The binder covered a largely helical surface of the tRNA-(Ms[2]io[6]A)-hydroxylase from Myxococcia, where charged side chains lay among small alanine and glycine residues. Every structure and outcome described here came from computer prediction, and none was measured at the bench.

Target sequence: MLPLRSKTDPRWIELATSRFDEVIVDHAHCEKKAAASAMALVTAYPDHDLLVKRLARLAHEELRHFRQVYDRISARGLKLSKDEGDPYVQSLIRLVRTTPAERRMDRLLVSALVEARSCERLELLSEALEDPELRSFYATLARAEAGHHTLFVDLAATYAPQERSGAPPRSAGRGGGGDRGRATARAADPLTSTPIGTHRAAAHPVVARSRGD

Starting binder, 93 residues: NEWDDLDPIMDAFEAGDAEKFLRLLIAYLRKHEPGSAELADKLQDMLNDPNVELDLDVAAFLYNEFMKGGDDDEEFEDLVDDIMEEAEEAAAQ

Predicted starting complex, target first:
Amino acid sequence: MLPLRSKTDPRWIELATSRFDEVIVDHAHCEKKAAASAMALVTAYPDHDLLVKRLARLAHEELRHFRQVYDRISARGLKLSKDEGDPYVQSLIRLVRTTPAERRMDRLLVSALVEARSCERLELLSEALEDPELRSFYATLARAEAGHHTLFVDLAATYAPQERSGAPPRSAGRGGGGDRGRATARAADPLTSTPIGTHRAAAHPVVARSRGD
Amino acid sequence: NEWDDLDPIMDAFEAGDAEKFLRLLIAYLRKHEPGSAELADKLQDMLNDPNVELDLDVAAFLYNEFMKGGDDDEEFEDLVDDIMEEAEEAAAQ
Repeated sequence: MLPLRSKTDPRWIELATSRFDEVIVDHAHCEKKAAASAMALVTAYPDHDLLVKRLARLAHEELRHFRQVYDRISARGLKLSKDEGDPYVQSLIRLVRTTPAERRMDRLLVSALVEARSCERLELLSEALEDPELRSFYATLARAEAGHHTLFVDLAATYAPQERSGAPPRSAGRGGGGDRGRATARAADPLTSTPIGTHRAAAHPVVARSRGD
Repeated sequence: NEWDDLDPIMDAFEAGDAEKFLRLLIAYLRKHEPGSAELADKLQDMLNDPNVELDLDVAAFLYNEFMKGGDDDEEFEDLVDDIMEEAEEAAAQ
């Protein structure tokens, strides 16, 4: 598990409850950008079968959640405003290394961190909001998205660079050649303006029945 | 196709219908994941086990393991085994 370096600022919770119209609009952008980011990874790594299958499934879920949030934005008489970006996500993206295998791993790990913070914020909203329908809605989303962080960590481990990944490489087929321009620059899409939620550590007993959660 | 069959699974989970979610998940695995026959059988055993309380927390663990995926089903099968073992131990108390 990648622990979040810093917990969500308590002032964010106060803002989220007092200015929820702004938070729910930002939340819709986060869901939309999570889906777009997953598909950008699919576009960048189309020959990685497990990545393609799992991230397409994830993007599908994120778009479902986007629609659910957007419906509530519309019901409140609001409009989806322009997305202003996310300085936290931009700072993580600047740390992504440049060699192809390291870039892939770092992009997956950045996605894991973004999802972990997003899930934490969903959980906080489910506990802090007064409207019972919204509390239930955010609790449902938090449960559905709790595994997104782990999904990205597992993909990063599956496709980790192979420099010392166990047995020495077989010598056959070293033929590197054919190295005509591979990398594309379109993998640098930003994710979200204000990340919502964080993956709660899943060290809890699996079979324990929930008690009033 | 397999994409269309994801929506009913997600709908059942989001509605809090843990039993329906599990039935749909088993059907999905049998139809679209031929290498997962053993996992589907274990999930069916769990669904039929009178000692297992299939509540929202259990469903969330199964859902997140499904969404996480992996190269094989080993971790998922271990999760199912742990759930059933815990339920059997609780029933023996």

The binder's helix 1 lay along target residues A56 to Q68, with D7, D11 and E14 forming salt bridges to target R64. Its helix 4 spanned target R57, E61 and the stretch around R143 and G147. Each mutant was made from, and compared with, the best design so far, called the baseline.

Introducing D55W into the binder greatly decreased its predicted affinity for the target. The aspartate sat in a loop without steady target contact, and the mutant could not be placed reliably on the target. Tryptophan may have been too bulky there, although no lost contact explained the result.

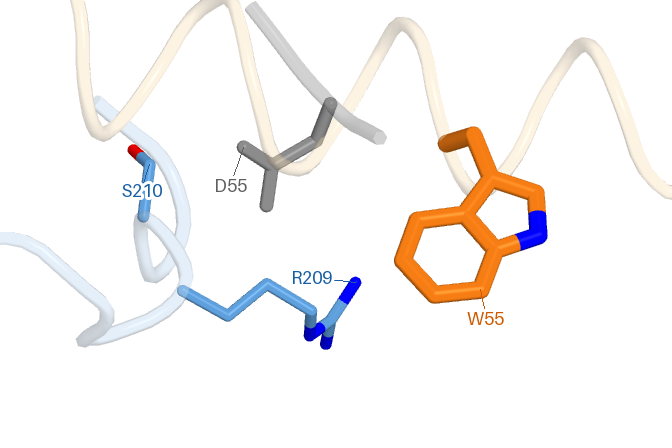
D55W laid onto the earlier pose near target R209 and S210, with the old side chain gray, the new one orange and target residues blue. Only one of the repeated predictions is pictured each time, with dashes for its possible hydrogen bonds; the description keeps to bonds found in a majority of the models.

With N64E, the binder was predicted to bind much less tightly. In helix 4, N64 had hydrogen-bonded to the backbone of target R143 and G147, and the mutant had no dependable binding mode. An amide can donate hydrogen bonds to backbone carbonyls, whereas a charged glutamate cannot, which probably mattered here.

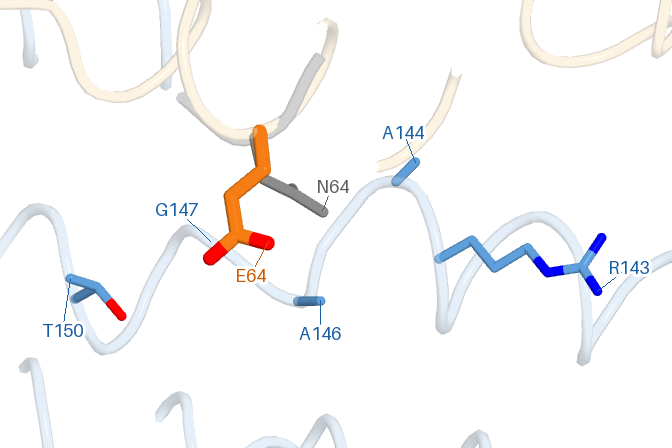
N64E beside target R143, A144, A146, G147 and T150.

The L56P mutant was a better predicted binder than the baseline. In helix 4, leucine had only grazed target R143. Proline rested against it, and binder D57 gained a salt bridge to the same arginine. Proline is often comfortable at the start of a helix and may have steadied this one. L56P joined the baseline.

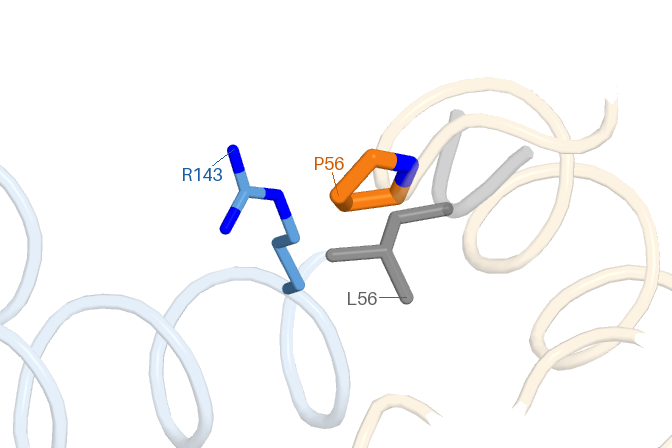
L56P beside target R143.

A18N and D49N together sharply weakened predicted binding. Neither binder A18, in helix 2, nor D49, in a loop, had steady target contact, yet no reliable complex emerged. The contacts offered no explanation, and neither mutation could be blamed individually.

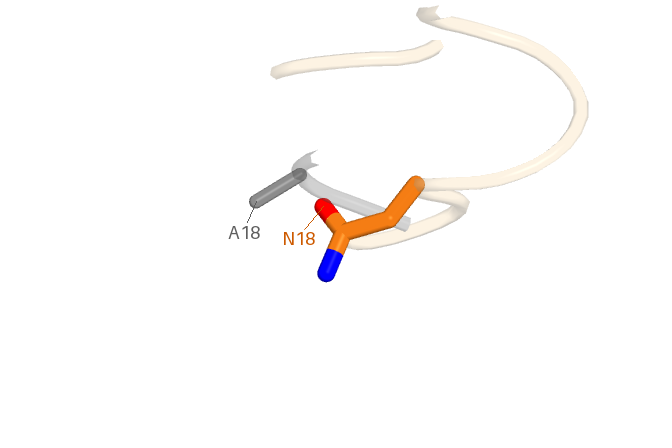
A18N laid onto the earlier pose, with no target residue close enough to draw.

Under D55N, the modelled interface became neither appreciably stronger nor weaker. The loop aspartate still lacked a steady partner, while asparagine, similar in size but neutral, touched target V207. That contact brought no evident advantage, and the mutation was not kept.

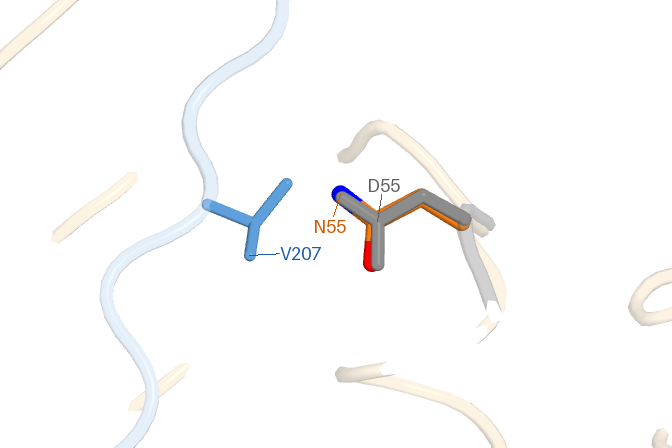
D55N beside target V207.

Introducing M10E greatly decreased the binder's predicted affinity. From helix 1, methionine had lain against target H60, E61 and R64, and with glutamate the binder's placement became uncertain. A flexible nonpolar chain can nestle along such side chains, whereas a carboxylate would probably be costly to bury, especially beside target E61.

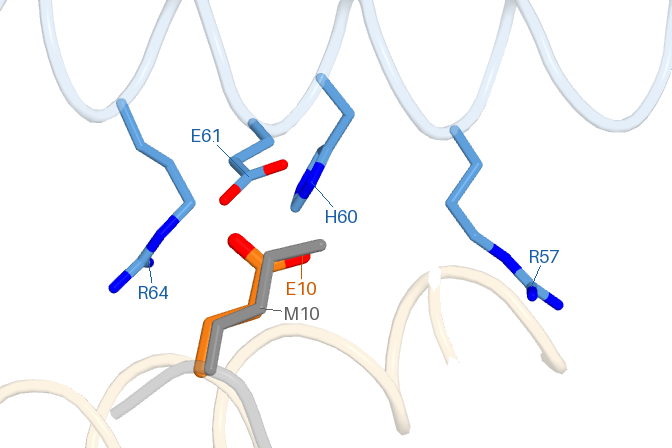
M10E among target R57, H60, E61 and R64.

With E86V, the binder appeared to bind more tightly in the prediction. The helix 5 glutamate had only brushed target P205 and V206, but valine settled against both and against R209. The pose shifted, bringing binder F61 onto target V207 and binder D82 and E85 onto target R209. A small hydrophobic side chain seemingly suited this proline and valine patch better than a charge. E86V was carried forward.

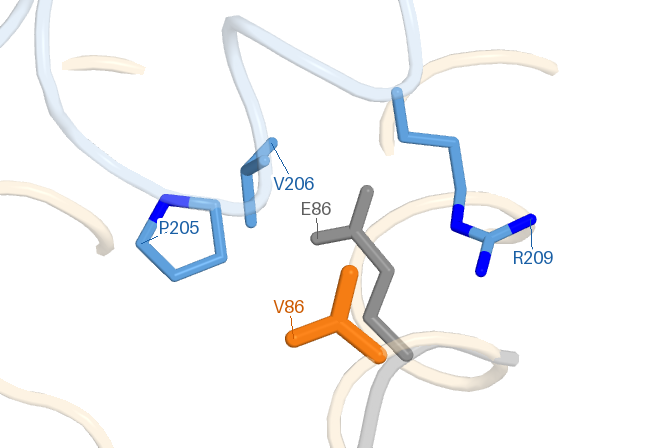
E86V near target P205, V206 and R209, with the old binder laid onto the new pose.

The D7Y mutant was a far worse predicted binder than the baseline. In helix 1, aspartate had made a hydrogen bond to target H60 and a salt bridge to target R64, while tyrosine merely leaned on H60. A hydrogen bond gained between binder E14 and target H65 apparently could not repay those losses.

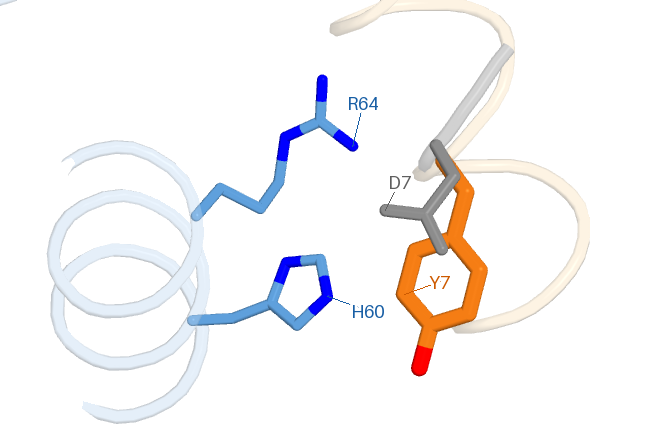
D7Y beside target H60 and R64.

D55N, made on the baseline that now carried V86, greatly weakened predicted binding. In this baseline, binder D55 hydrogen-bonded to target H204, whereas asparagine found no steady partner. The pose moved, and binder D57, F61 and D82 lost contacts with target H204, A201 and R209, respectively. A previously harmless mutation had become costly, presumably because the aspartate had acquired a job.

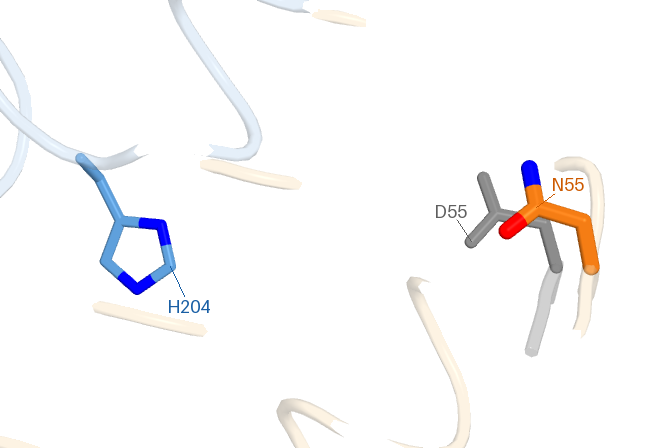
D55N beside target H204.

Under E75P, the modelled interface became weaker. The mutation removed a helix 5 negative charge that had sat unfavorably near target D154, but binder E85 and V86 lost their hold on target R209. Proline lacks a backbone NH and may have disturbed the helix enough to outweigh any electrostatic relief.

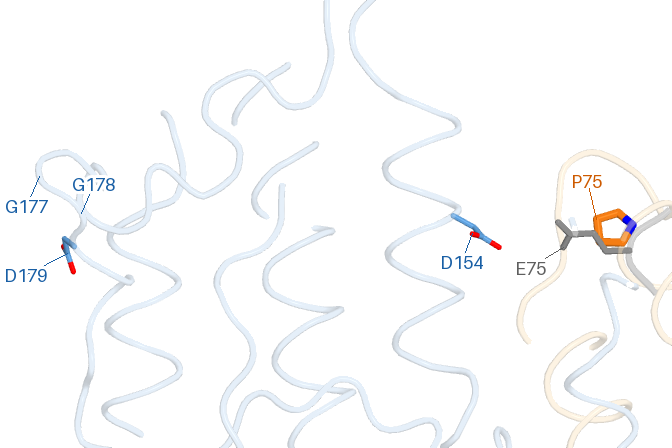
E75P near target D154, G177, G178 and D179.

Introducing D55N and F61Y together decreased predicted affinity. The binder's loop again lost its hydrogen bond to target H204. In helix 4, F61 had nestled among target A201, H204, V206 and V207, whereas tyrosine made no steady contact. Its hydroxyl may have fitted that mostly nonpolar site poorly, but D55N alone had already been damaging, so the loss could not be assigned to F61Y.

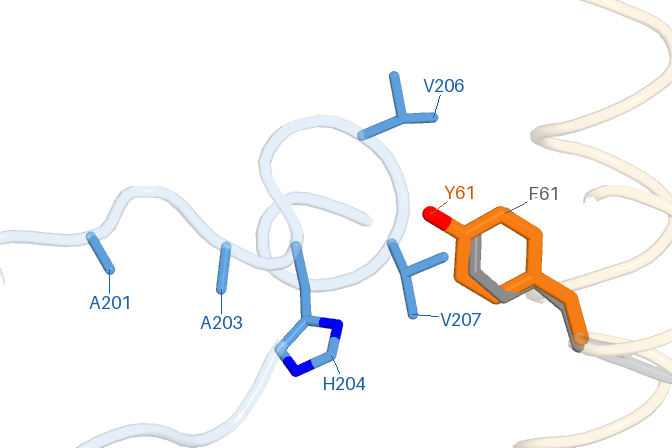
F61Y near target A201, A203, H204, V206 and V207.

With D49S and F61Y, the binder was expected to bind less tightly. Binder position 49 made no steady contact as either residue, and Y61 kept only target H204 from the phenylalanine's partners. The pose shifted, and binder D82 and E85 slipped off target R209. This again suggested a poor fit for the hydroxyl, though an indirect effect of D49S remained possible.

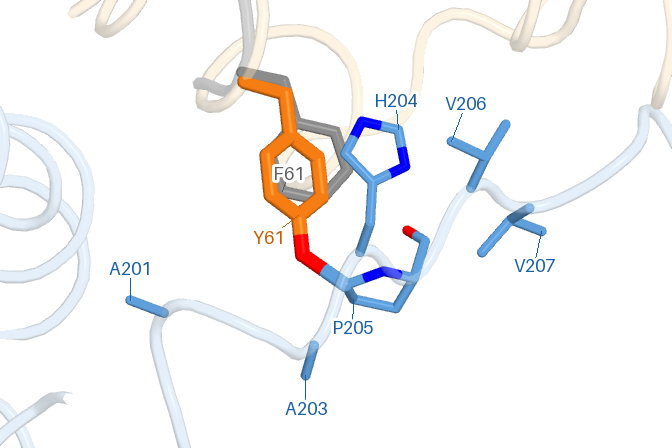
F61Y near target A201, A203, H204, P205, V206 and V207.

The mutant combining K68H and E74L was a far better predicted binder than the baseline. In helix 4, lysine had lain against target T150 and L151 and formed a salt bridge with D154. Histidine instead hydrogen-bonded to target E61 and H148 while fitting against G147, H148 and L151. Binder M67 and G70 gained backbone hydrogen bonds to target R57 and R54, although some other contacts with R57 and H60 were lost. Binder position 74, in helix 5, had no steady target contact before or after. The compact ring, able to donate and accept hydrogen bonds, offered a plausible explanation, but this mutant alone could not divide the credit. Both mutations entered the baseline.

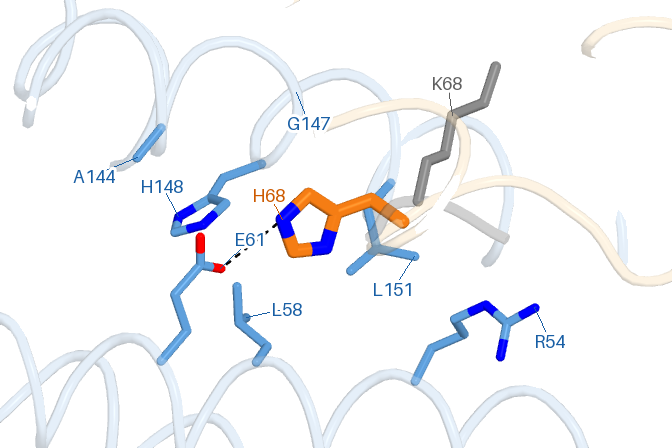
K68H among target R54, L58, E61, A144, G147, H148 and L151.

D55N together with H68K greatly weakened predicted binding. The binder's loop lost its hydrogen bond to target H204, and the restored lysine exchanged the histidine's bonds to target E61 and H148 for the old salt bridge to D154. The pose shifted, probably because two separate anchors had gone at once.

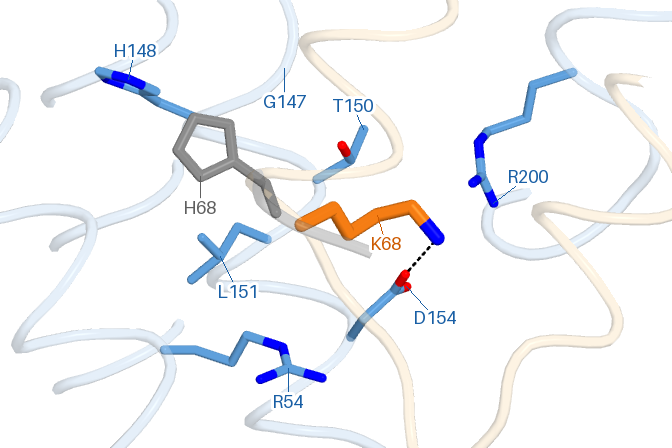
H68K near target R54, G147, H148, T150, L151, D154 and R200.

Under H68K alone, the modelled interface became weaker. Lysine regained target D154 and made a backbone hydrogen bond to target R54, but the bonds to target E61 and H148 vanished, as did the backbone bonds from binder M67 and G70. Because binder L74 stayed in place, this comparison showed that histidine itself contributed to the predicted gain.

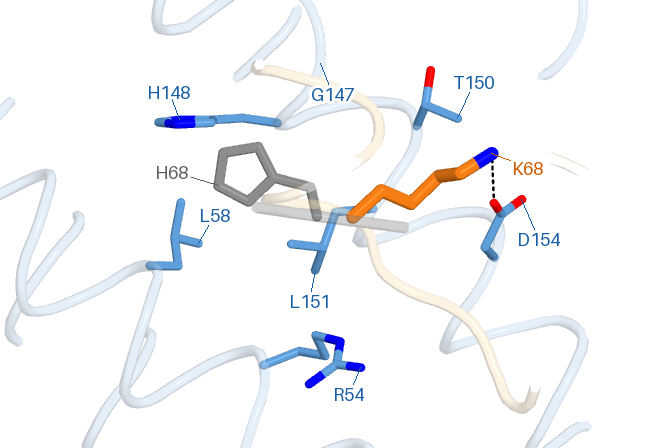
H68K near target R54, L58, G147, H148, T150, L151 and D154.

Introducing E53D and H68K together decreased predicted affinity. Binder position 53, in a loop, had no steady target contact with either acid. Lysine again traded the histidine's hydrogen bonds for the salt bridge to target D154, and a new salt bridge between binder E2 and target K53 did not rescue it. The result resembled H68K alone, suggesting that E53D mattered little.

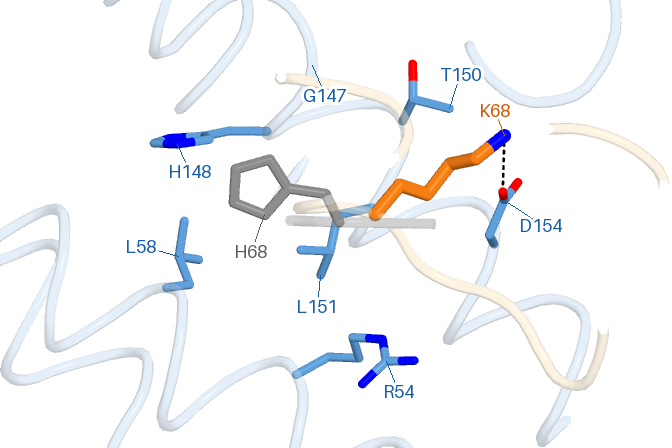
H68K, from the mutant also carrying E53D, near target R54, L58, G147, H148, T150, L151 and D154.

The best design overall carried L56P, E86V, K68H and E74L. It was predicted to bind far better than the starting binder, and its interface was modelled with confidence.

Final binder: NEWDDLDPIMDAFEAGDAEKFLRLLIAYLRKHEPGSAELADKLQDMLNDPNVELDPDVAAFLYNEFMHGGDDDLEFEDLVDDIMEVAEEAAAQ

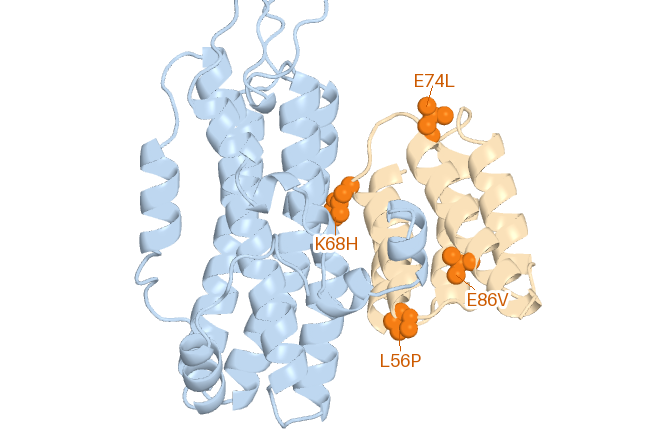
The whole final complex, with the target pale blue, the binder pale orange and side chains that differ from the start as orange spheres.

Taken together, the predictions favored a binder that held three parts of the target. Along target H60, E61 and R64, they favored aspartate at binder position 7 and nonpolar methionine at 10, alongside the untested acids D11 and E14. Around target R143 to H148, they favored proline at binder position 56, a hydrogen-bond-donating asparagine at 64, and histidine at 68 to link target E61 and H148. On the target segment from A201 to R209, they favored a small hydrophobic valine at binder position 86, aspartate at 55 once it could reach H204, and probably phenylalanine at 61. Binder L74 was retained, but its own value was never established.

The predictions disfavored glutamate at binder positions 10 and 64, aromatic replacements for the aspartates at 7 and 55, lysine in place of H68, and proline at 75. Asparagine at 55 was tolerated only before that position engaged target H204, so a mutation had to be judged again whenever the pose changed.